User: What is the target, and where does the binder sit?

Reply: It is an inhibitor I9 domain-containing protein from Rhizoctonia solani. The site is a patch of strands and neighbouring loops, met by the second and third helices of an 84-residue minibinder. All structures and outcomes here come from a prediction model, and real binding may differ.

User: The target sequence is: MDYNMSKTPSRIIIAKDGKNIIPDRYIVELKPEGDLNGHLDWMREQAMQHSSQFEVIQKYEFINGYAAKLNGLVLENLAQRDDVKAIVADRVGTLDT

The starting binder, our first incumbent, is: SLLKAFEKQEMAYLKETKRLIDAGDFEGARATLKAMGKASRAFVKEVAKAEELEESEDEIEGRLLGLLFAGIDLEQELERKANQ

Structure prediction before any mutation:
């Protein structure tokens, strides 16, 4: 058995080579049973408590999720929440390039 | 392969969603997008159980991300048209 299990290894999908990743911008998918609005309220409180950035860009109903600007400790706290299914680094939002 | 079958299924969801948006059936489009999301979750569970995969983790991740962004684009279009 591998003793080197990370705390939440299956919750974050980060592109390995990081092509055209937008810094500090993530797409967050919640579990289907997750409460999106309650989750967002908690995230805003975390950002205030830590003087960190958390800005919701858009909500996505089909994944019960959202896109947001966030960083640092807030990202760490997000990754440990039980209602998070996946966190994906956002990519270039320019037209096809 | 498991990825190939999954991508075919997801492309069908995307095509149906687009058709429903163009037809003004926004509730149907939302339901089809939700089904796409559910199928994606089921695929991730199947990948976790697989003993061997033909595709690398990077290829699978890239395909999942491509489908995710395609769904995001369609939901944005759906919201925009539903509010016109």
């Amino acid at each position: 058995m591998d003793y080197n299990m990370s705390k939440t290894p299956s919750r974050i999908i980060i592109a390995k080579d990081g092509k055209n990743i937008i810094p500090d911008r993530y797409i967050v998918e919640l579990k289907p049973e997750g409460d999106l609005n309650g989750h967002l309220d908690w995230m805003r409180e975390q950002a205030m408590q830590h003087s960190s950035q958390f800005e919701v860009i858009q909500k996505y109903e089909f994944i019960n999720g959202y896109a947001a600007k966030l960083n640092g400790l807030v990202l760490e706290n997000l990754a440990q929440r039980d209602d998070v299914k996946a966190i994906v680094a956002d990519r270039v939002g320019t037209l096809d390039t | 392969s498991l990825l190939k079958a999954f991508e075919k299924q997801e492309m069908a969801y995307l095509k149906e969603t687009k058709r429903l948006i163009d037809a003004g059936d926004f509730e149907g489009a939302r339901a089809t997008l939700k089904a796409m999301g559910k199928a994606s979750r089921a695929f991730v569970k199947e990948v976790a159980k697989a003993e061997e995969l033909e595709e690398s983790e990077d290829e699978i991740e890239g395909r999942l991300l491509g489908l995710l962004f395609a769904g995001i684009d369609l939901e944005q279009e759906l919201e925009r048209k539903a509010n016109q």

Binder Leu68, on helix 3, rests against target Phe62, Ile63 and Val88. Is leucine 68 to arginine worth it?

Reply: Probably not; binding is predicted to fall. The variant has no reliable placement on the target, likely because a charge suits this greasy patch poorly.

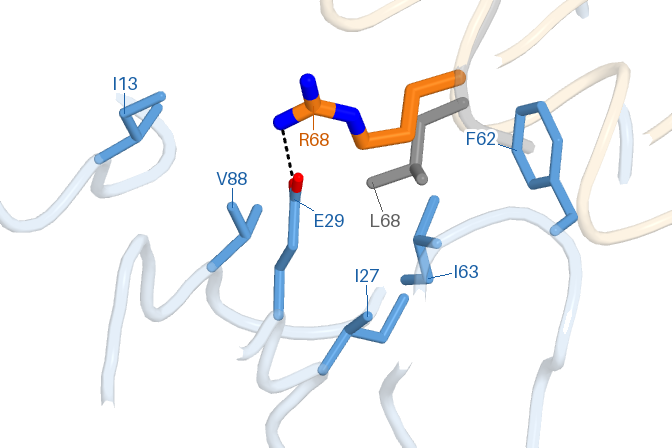
Leucine 68 to arginine near target Phe62, Ile63 and Val88, with the old side chain gray, the new one orange and target residues blue. These views use one predicted model apiece and draw its polar contacts as dashes; a bond that most other predictions lack is treated as absent in the text.

User: Binder Phe69 lies against target Ile27 and Arg91. Does phenylalanine 69 to histidine bind better or worse?

Reply: Worse; predicted binding drops, and the pose becomes uncertain. A smaller, more polar ring probably covers Ile27 less well.

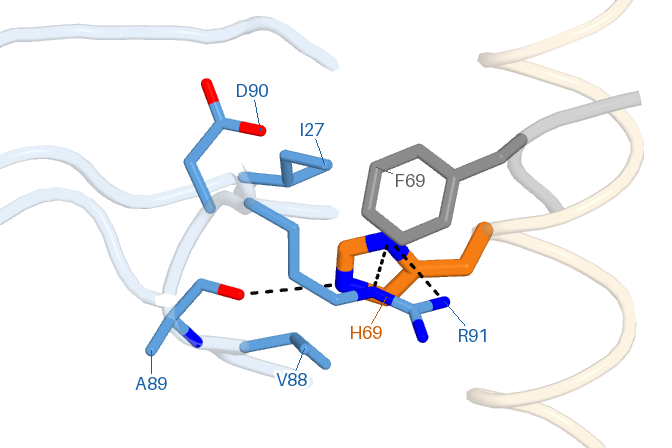
Phenylalanine 69 to histidine, with target Ile27 and Arg91.

User: Binder Lys34, on helix 2, forms a salt bridge with target Glu61. Does lysine 34 to serine do anything?

Reply: Not really; it is predicted to be neutral. Serine makes no lasting contact and the binder shifts, so the bridge seems dispensable.

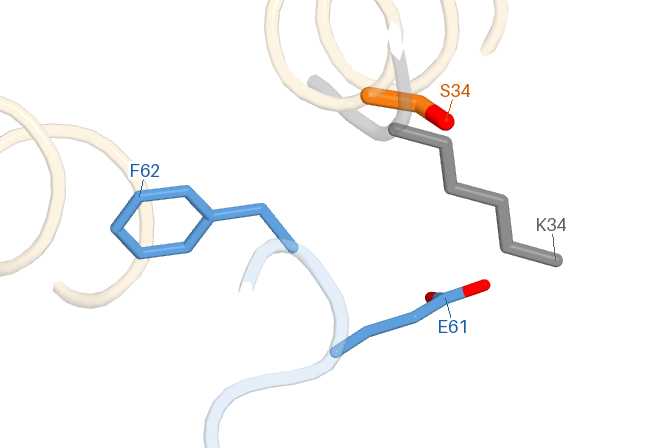
Lysine 34 to serine, with target Glu61 and Phe62.

User: Binder Arg41 leans on target Pro32, and binder Gly71 grazes target Phe62. After arginine 41 to lysine plus glycine 71 to glutamine, does the binder attach better?

Reply: No, it is predicted to attach far less well, with no dependable pose. Glutamine may crowd Phe62, but neither edit can be blamed separately.

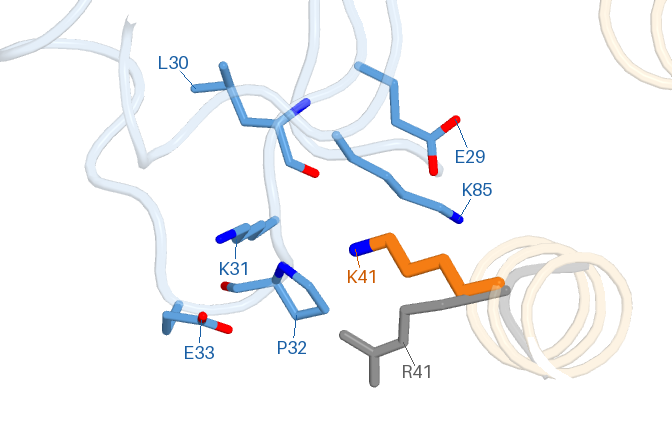
Arginine 41 to lysine, with the variant laid onto the earlier design's pose, near target Pro32 and Lys85.

User: Claim: arginine 41 to methionine, at that Pro32 contact, binds about as well as the incumbent. True or false?

Reply: True, by prediction. Methionine keeps Pro32 and also touches target Lys85, suggesting its nonpolar chain can stand in for arginine's here.

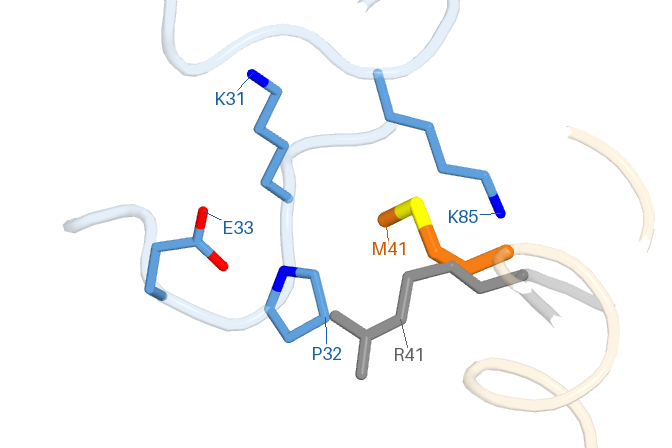
Arginine 41 to methionine, with target Pro32 and Lys85.

User: Binder Gln76, on helix 3, hydrogen-bonds to target Tyr60. Does glutamine 76 to glutamate leave binding intact?

Reply: Yes, and a large improvement is predicted, making this the incumbent. Glutamate keeps the bond and also packs against Tyr60. Its charged carboxylate is probably a stronger acceptor for the tyrosine hydroxyl than a neutral amide.

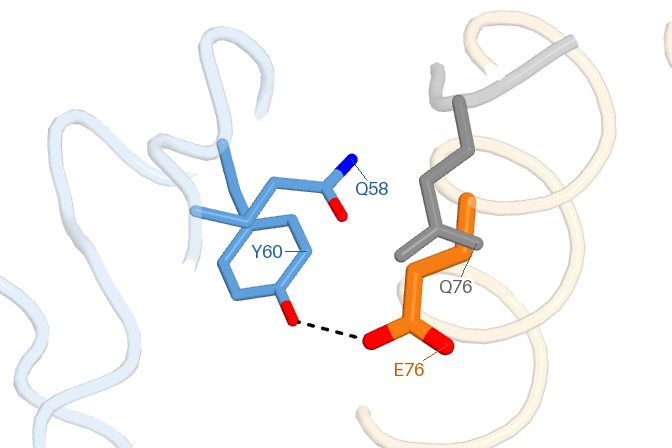
Glutamine 76 to glutamate, with target Gln58 and Tyr60.

User: Binder Val44, on helix 2, only brushes target Asp2. Is valine 44 to glutamate worth it?

Reply: Not for binding; no change is expected. Glutamate touches target Met1 and pairs with target Lys85, but water may compete away the benefit of that bridge.

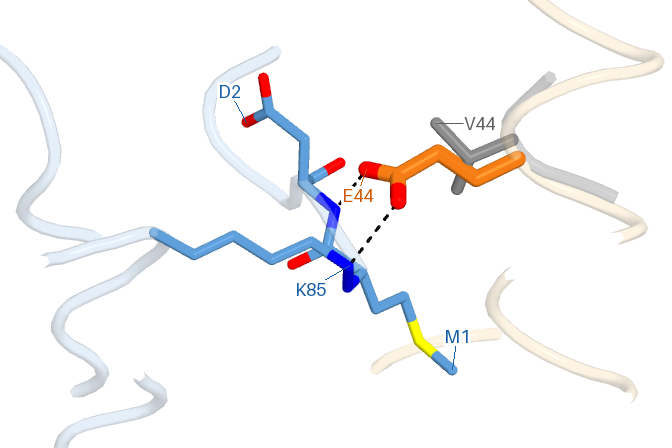
Valine 44 to glutamate, with target Met1, Asp2 and Lys85.

User: Binder Arg41 still rests on target Pro32. Is arginine 41 to glutamate better or worse?

Reply: Neither; predicted binding is about the same. Glutamate keeps Pro32 and forms a salt bridge with target Lys85, which again seems to add little.

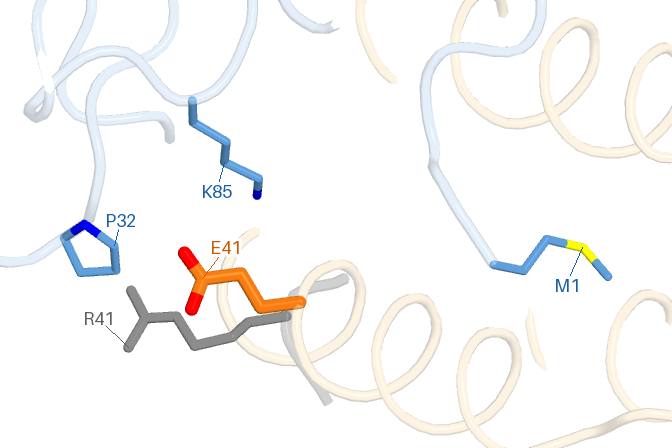
Arginine 41 to glutamate, with target Pro32 and Lys85.

User: Binder Glu76 bonds to and packs against target Tyr60. Does glutamate 76 to tyrosine do anything?

Reply: Yes, it greatly weakens predicted binding. The new ring loses Tyr60 and merely skims target Gln58. It is probably too long and rigid to recreate the hydrogen bond.

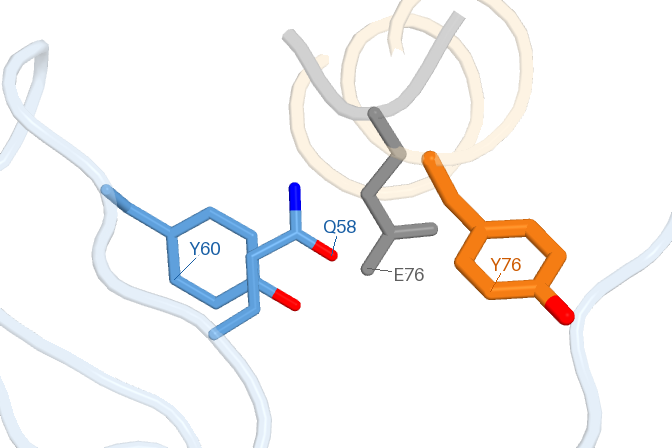
Glutamate 76 to tyrosine, with target Gln58 and Tyr60.

User: With Glu76 now in place, and binder Arg41 on target Pro32, does arginine 41 to methionine make the binder attach better?

Reply: No, it is predicted to attach less well. Methionine touches Pro32 but not Lys85 this time. The contacts don't clearly explain the drop, though an edit's effect can depend on the surrounding design.

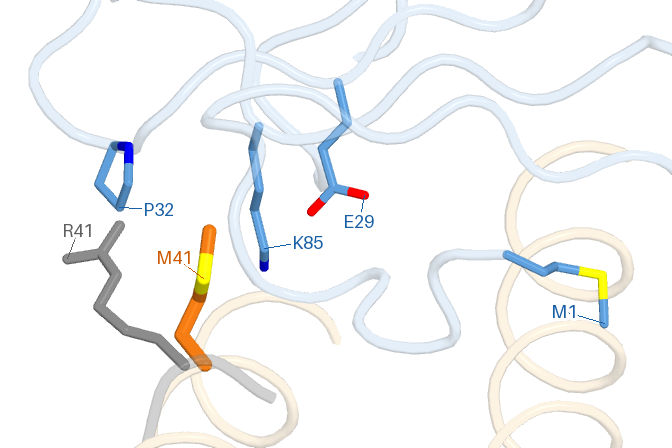
Arginine 41 to methionine, with target Pro32 and Lys85.

User: Binder Arg41 meets target Pro32, and binder Leu68 meets target Tyr3, Ile63 and Val88. Claim: arginine 41 to isoleucine plus leucine 68 to threonine matches the incumbent. True or false?

Reply: False; the variant is predicted to bind much worse. Isoleucine keeps Pro32, but threonine only grazes target Glu29 and Phe62. The pose moves, and binder Leu65 leaves target Ile13. Lost nonpolar bulk at 68 is a plausible cause, though the edits aren't separated.

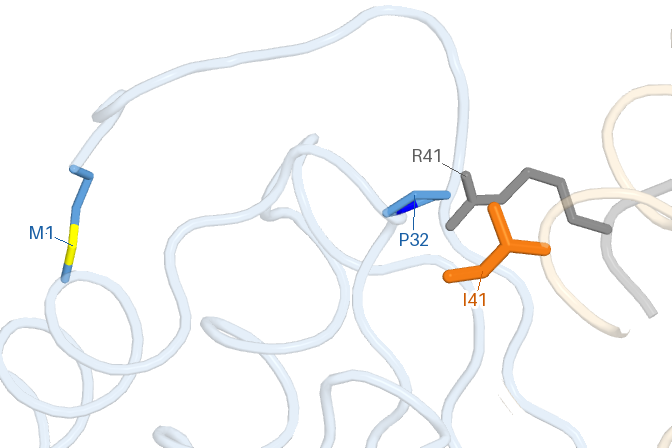
Arginine 41 to isoleucine, with target Met1 and Pro32.

User: Does glutamate 76 to phenylalanine, at the binder's hydrogen bond to target Tyr60, leave binding intact?

Reply: No, it severely impairs predicted binding, and no trustworthy pose emerges. Phenylalanine cannot make that bond, and its bulk apparently offers no substitute.

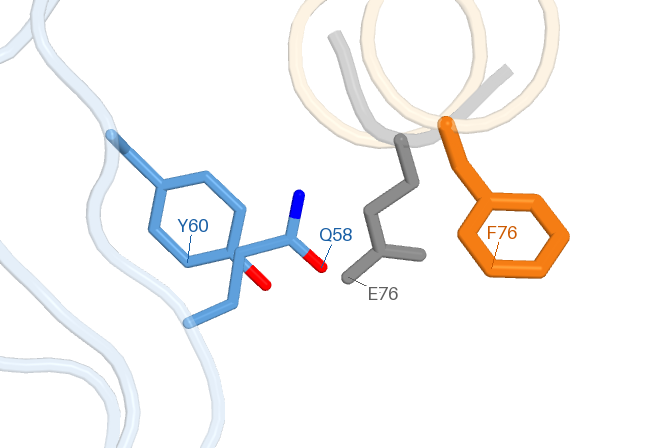
Glutamate 76 to phenylalanine, with target Gln58 and Tyr60.

User: The binder's own Glu61, on helix 3, lies against target Ile13. Is glutamate 61 to alanine worth it?

Reply: Not for binding; no change is expected. Alanine gives up Ile13 and just brushes target Tyr3, so the old contact probably contributes little.

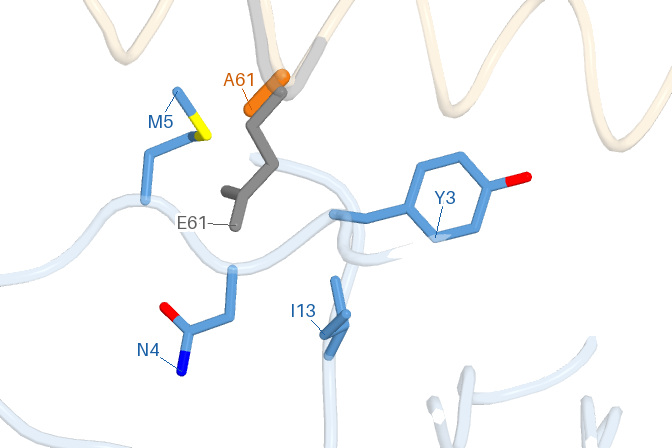
Binder glutamate 61 to alanine, with target Tyr3 and Ile13.

User: Binder Gly66, on helix 3, has no consistent target contact. Is glycine 66 to aspartate better or worse?

Reply: Better; predicted binding improves, and this becomes the incumbent. Aspartate forms a salt bridge with target Arg91. Binder Phe69 also touches that arginine and may hold it in place for pairing.

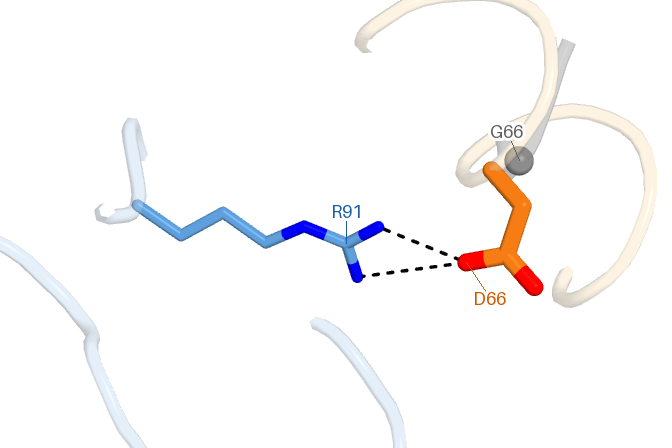
Glycine 66 to aspartate, with target Arg91.

User: Binder Glu76 now packs against target Gln58 and Tyr60, still bonding to Tyr60. Does glutamate 76 to glutamine do anything?

Reply: Yes, it weakens predicted binding. The hydrogen bond survives, but the packing goes. Binder Glu57 gains target Met1, while binder Glu61 loses target Ile13 and binder Glu75 loses its bond to the backbone of target Phe62. The carboxylate seems to help seat the whole helix.

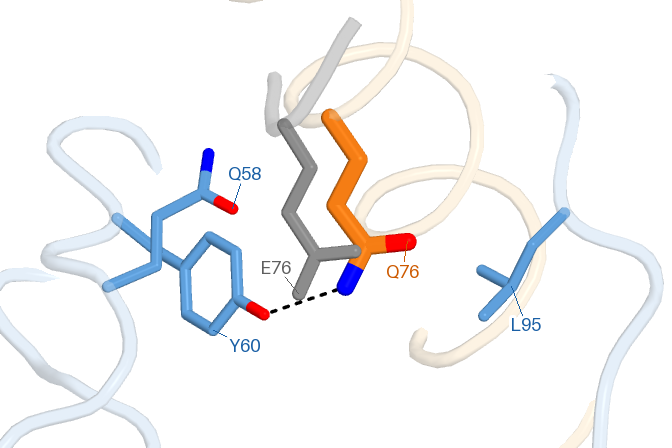
Glutamate 76 to glutamine, with target Gln58 and Tyr60.

User: Binder Gly37, on helix 2, grazes target Phe62, and binder Leu65, on helix 3, contacts target Ile13 and Val88. After glycine 37 to alanine plus leucine 65 to valine, does the binder attach better?

Reply: Yes, it is predicted to attach better, and both edits join the incumbent. Alanine packs against Phe62, while valine keeps Val88 but lets go of Ile13. The added methyl may fill a gap and steady the helix, but neither edit can take sole credit.

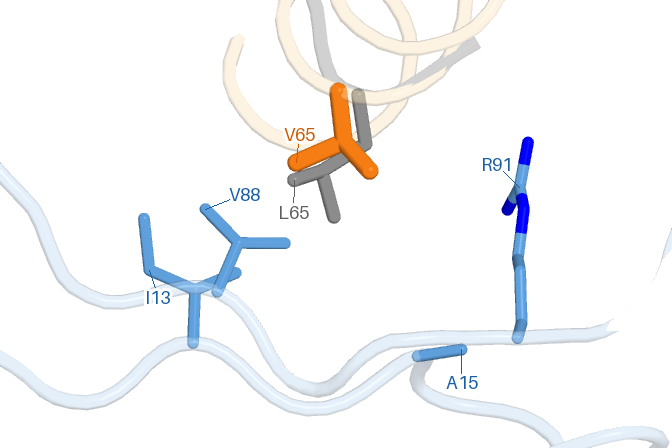
Leucine 65 to valine, with target Ile13 and Val88.

User: Binder Ile72 nestles among target Ile27, Tyr60 and Phe62. Claim: isoleucine 72 to glutamate binds about as well as the incumbent. True or false?

Reply: False; predicted binding is far worse, with no settled pose. Burying a carboxylate among these hydrophobic side chains likely costs too much.

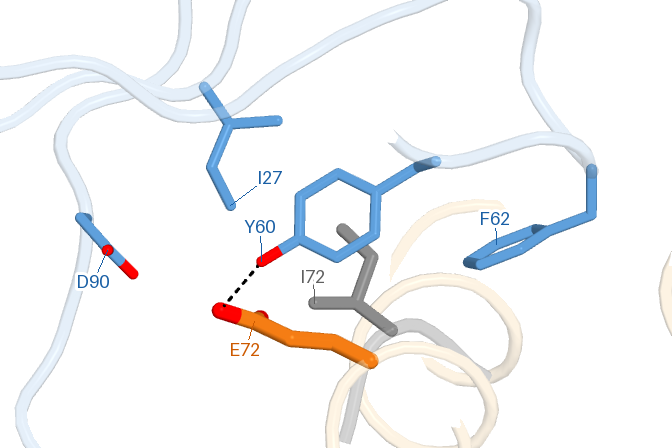
Isoleucine 72 to glutamate, with target Ile27, Tyr60 and Phe62.

User: Binder Arg41 touches target Pro32 and Lys85, and binder Leu68 touches target Ile63 and Val88. Does arginine 41 to lysine plus leucine 68 to lysine leave binding intact?

Reply: No, it badly impairs predicted binding, leaving the placement uncertain. A charge at 68 is suspect, given the arginine result there. Yet Lys41 appears only in paired edits, both with large predicted losses, so it may contribute.

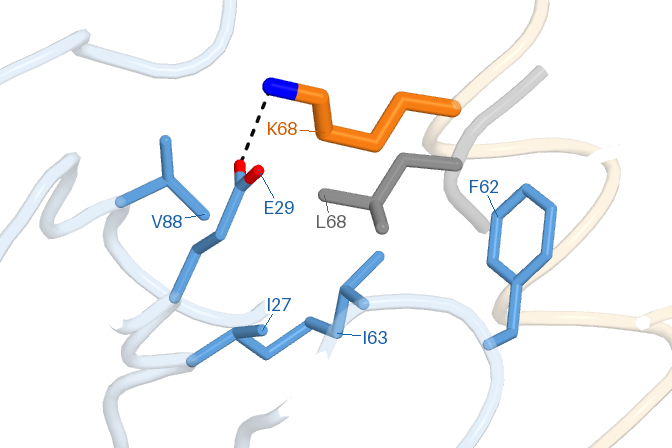
Leucine 68 to lysine, with target Phe62, Ile63 and Val88.

User: Which design is best overall?

Reply: The one carrying glutamine 76 to glutamate, glycine 66 to aspartate, glycine 37 to alanine and leucine 65 to valine. It is predicted to bind far better than the start, with a confidently modelled interface.

Its sequence is: SLLKAFEKQEMAYLKETKRLIDAGDFEGARATLKAMAKASRAFVKEVAKAEELEESEDEIEGRLVDLLFAGIDLEEELERKANQ

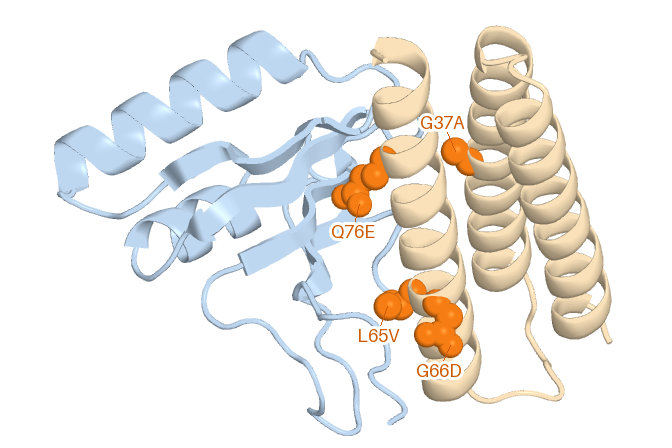
The final complex, with the target pale blue, the binder pale orange and side chains that differ from the start as orange spheres.

User: What does this target want from a binder?

Reply: The predictions favor a hydrophobic helix face, with binder Leu68, Phe69 and Ile72 covering target Ile27, Tyr60, Phe62, Ile63 and Val88. Small, nonpolar Ala37 and Val65 are favored as a pair, against target Phe62 and Val88.

Around that core, they favor acids at particular spots: binder Glu76 for target Tyr60, and binder Asp66 for target Arg91. Binder Glu75 bonds to the backbone of target Glu61 and Phe62, though no variant tests it. Binder positions 34, 44 and 61 look tolerant, and position 41 does as well with glutamate as with arginine. Salt bridges to target Glu61 or Lys85 bring little predicted benefit.

The predictions argue against charged or more polar side chains at binder positions 68, 69 and 72, and against aromatic rings or a neutral amide at 76.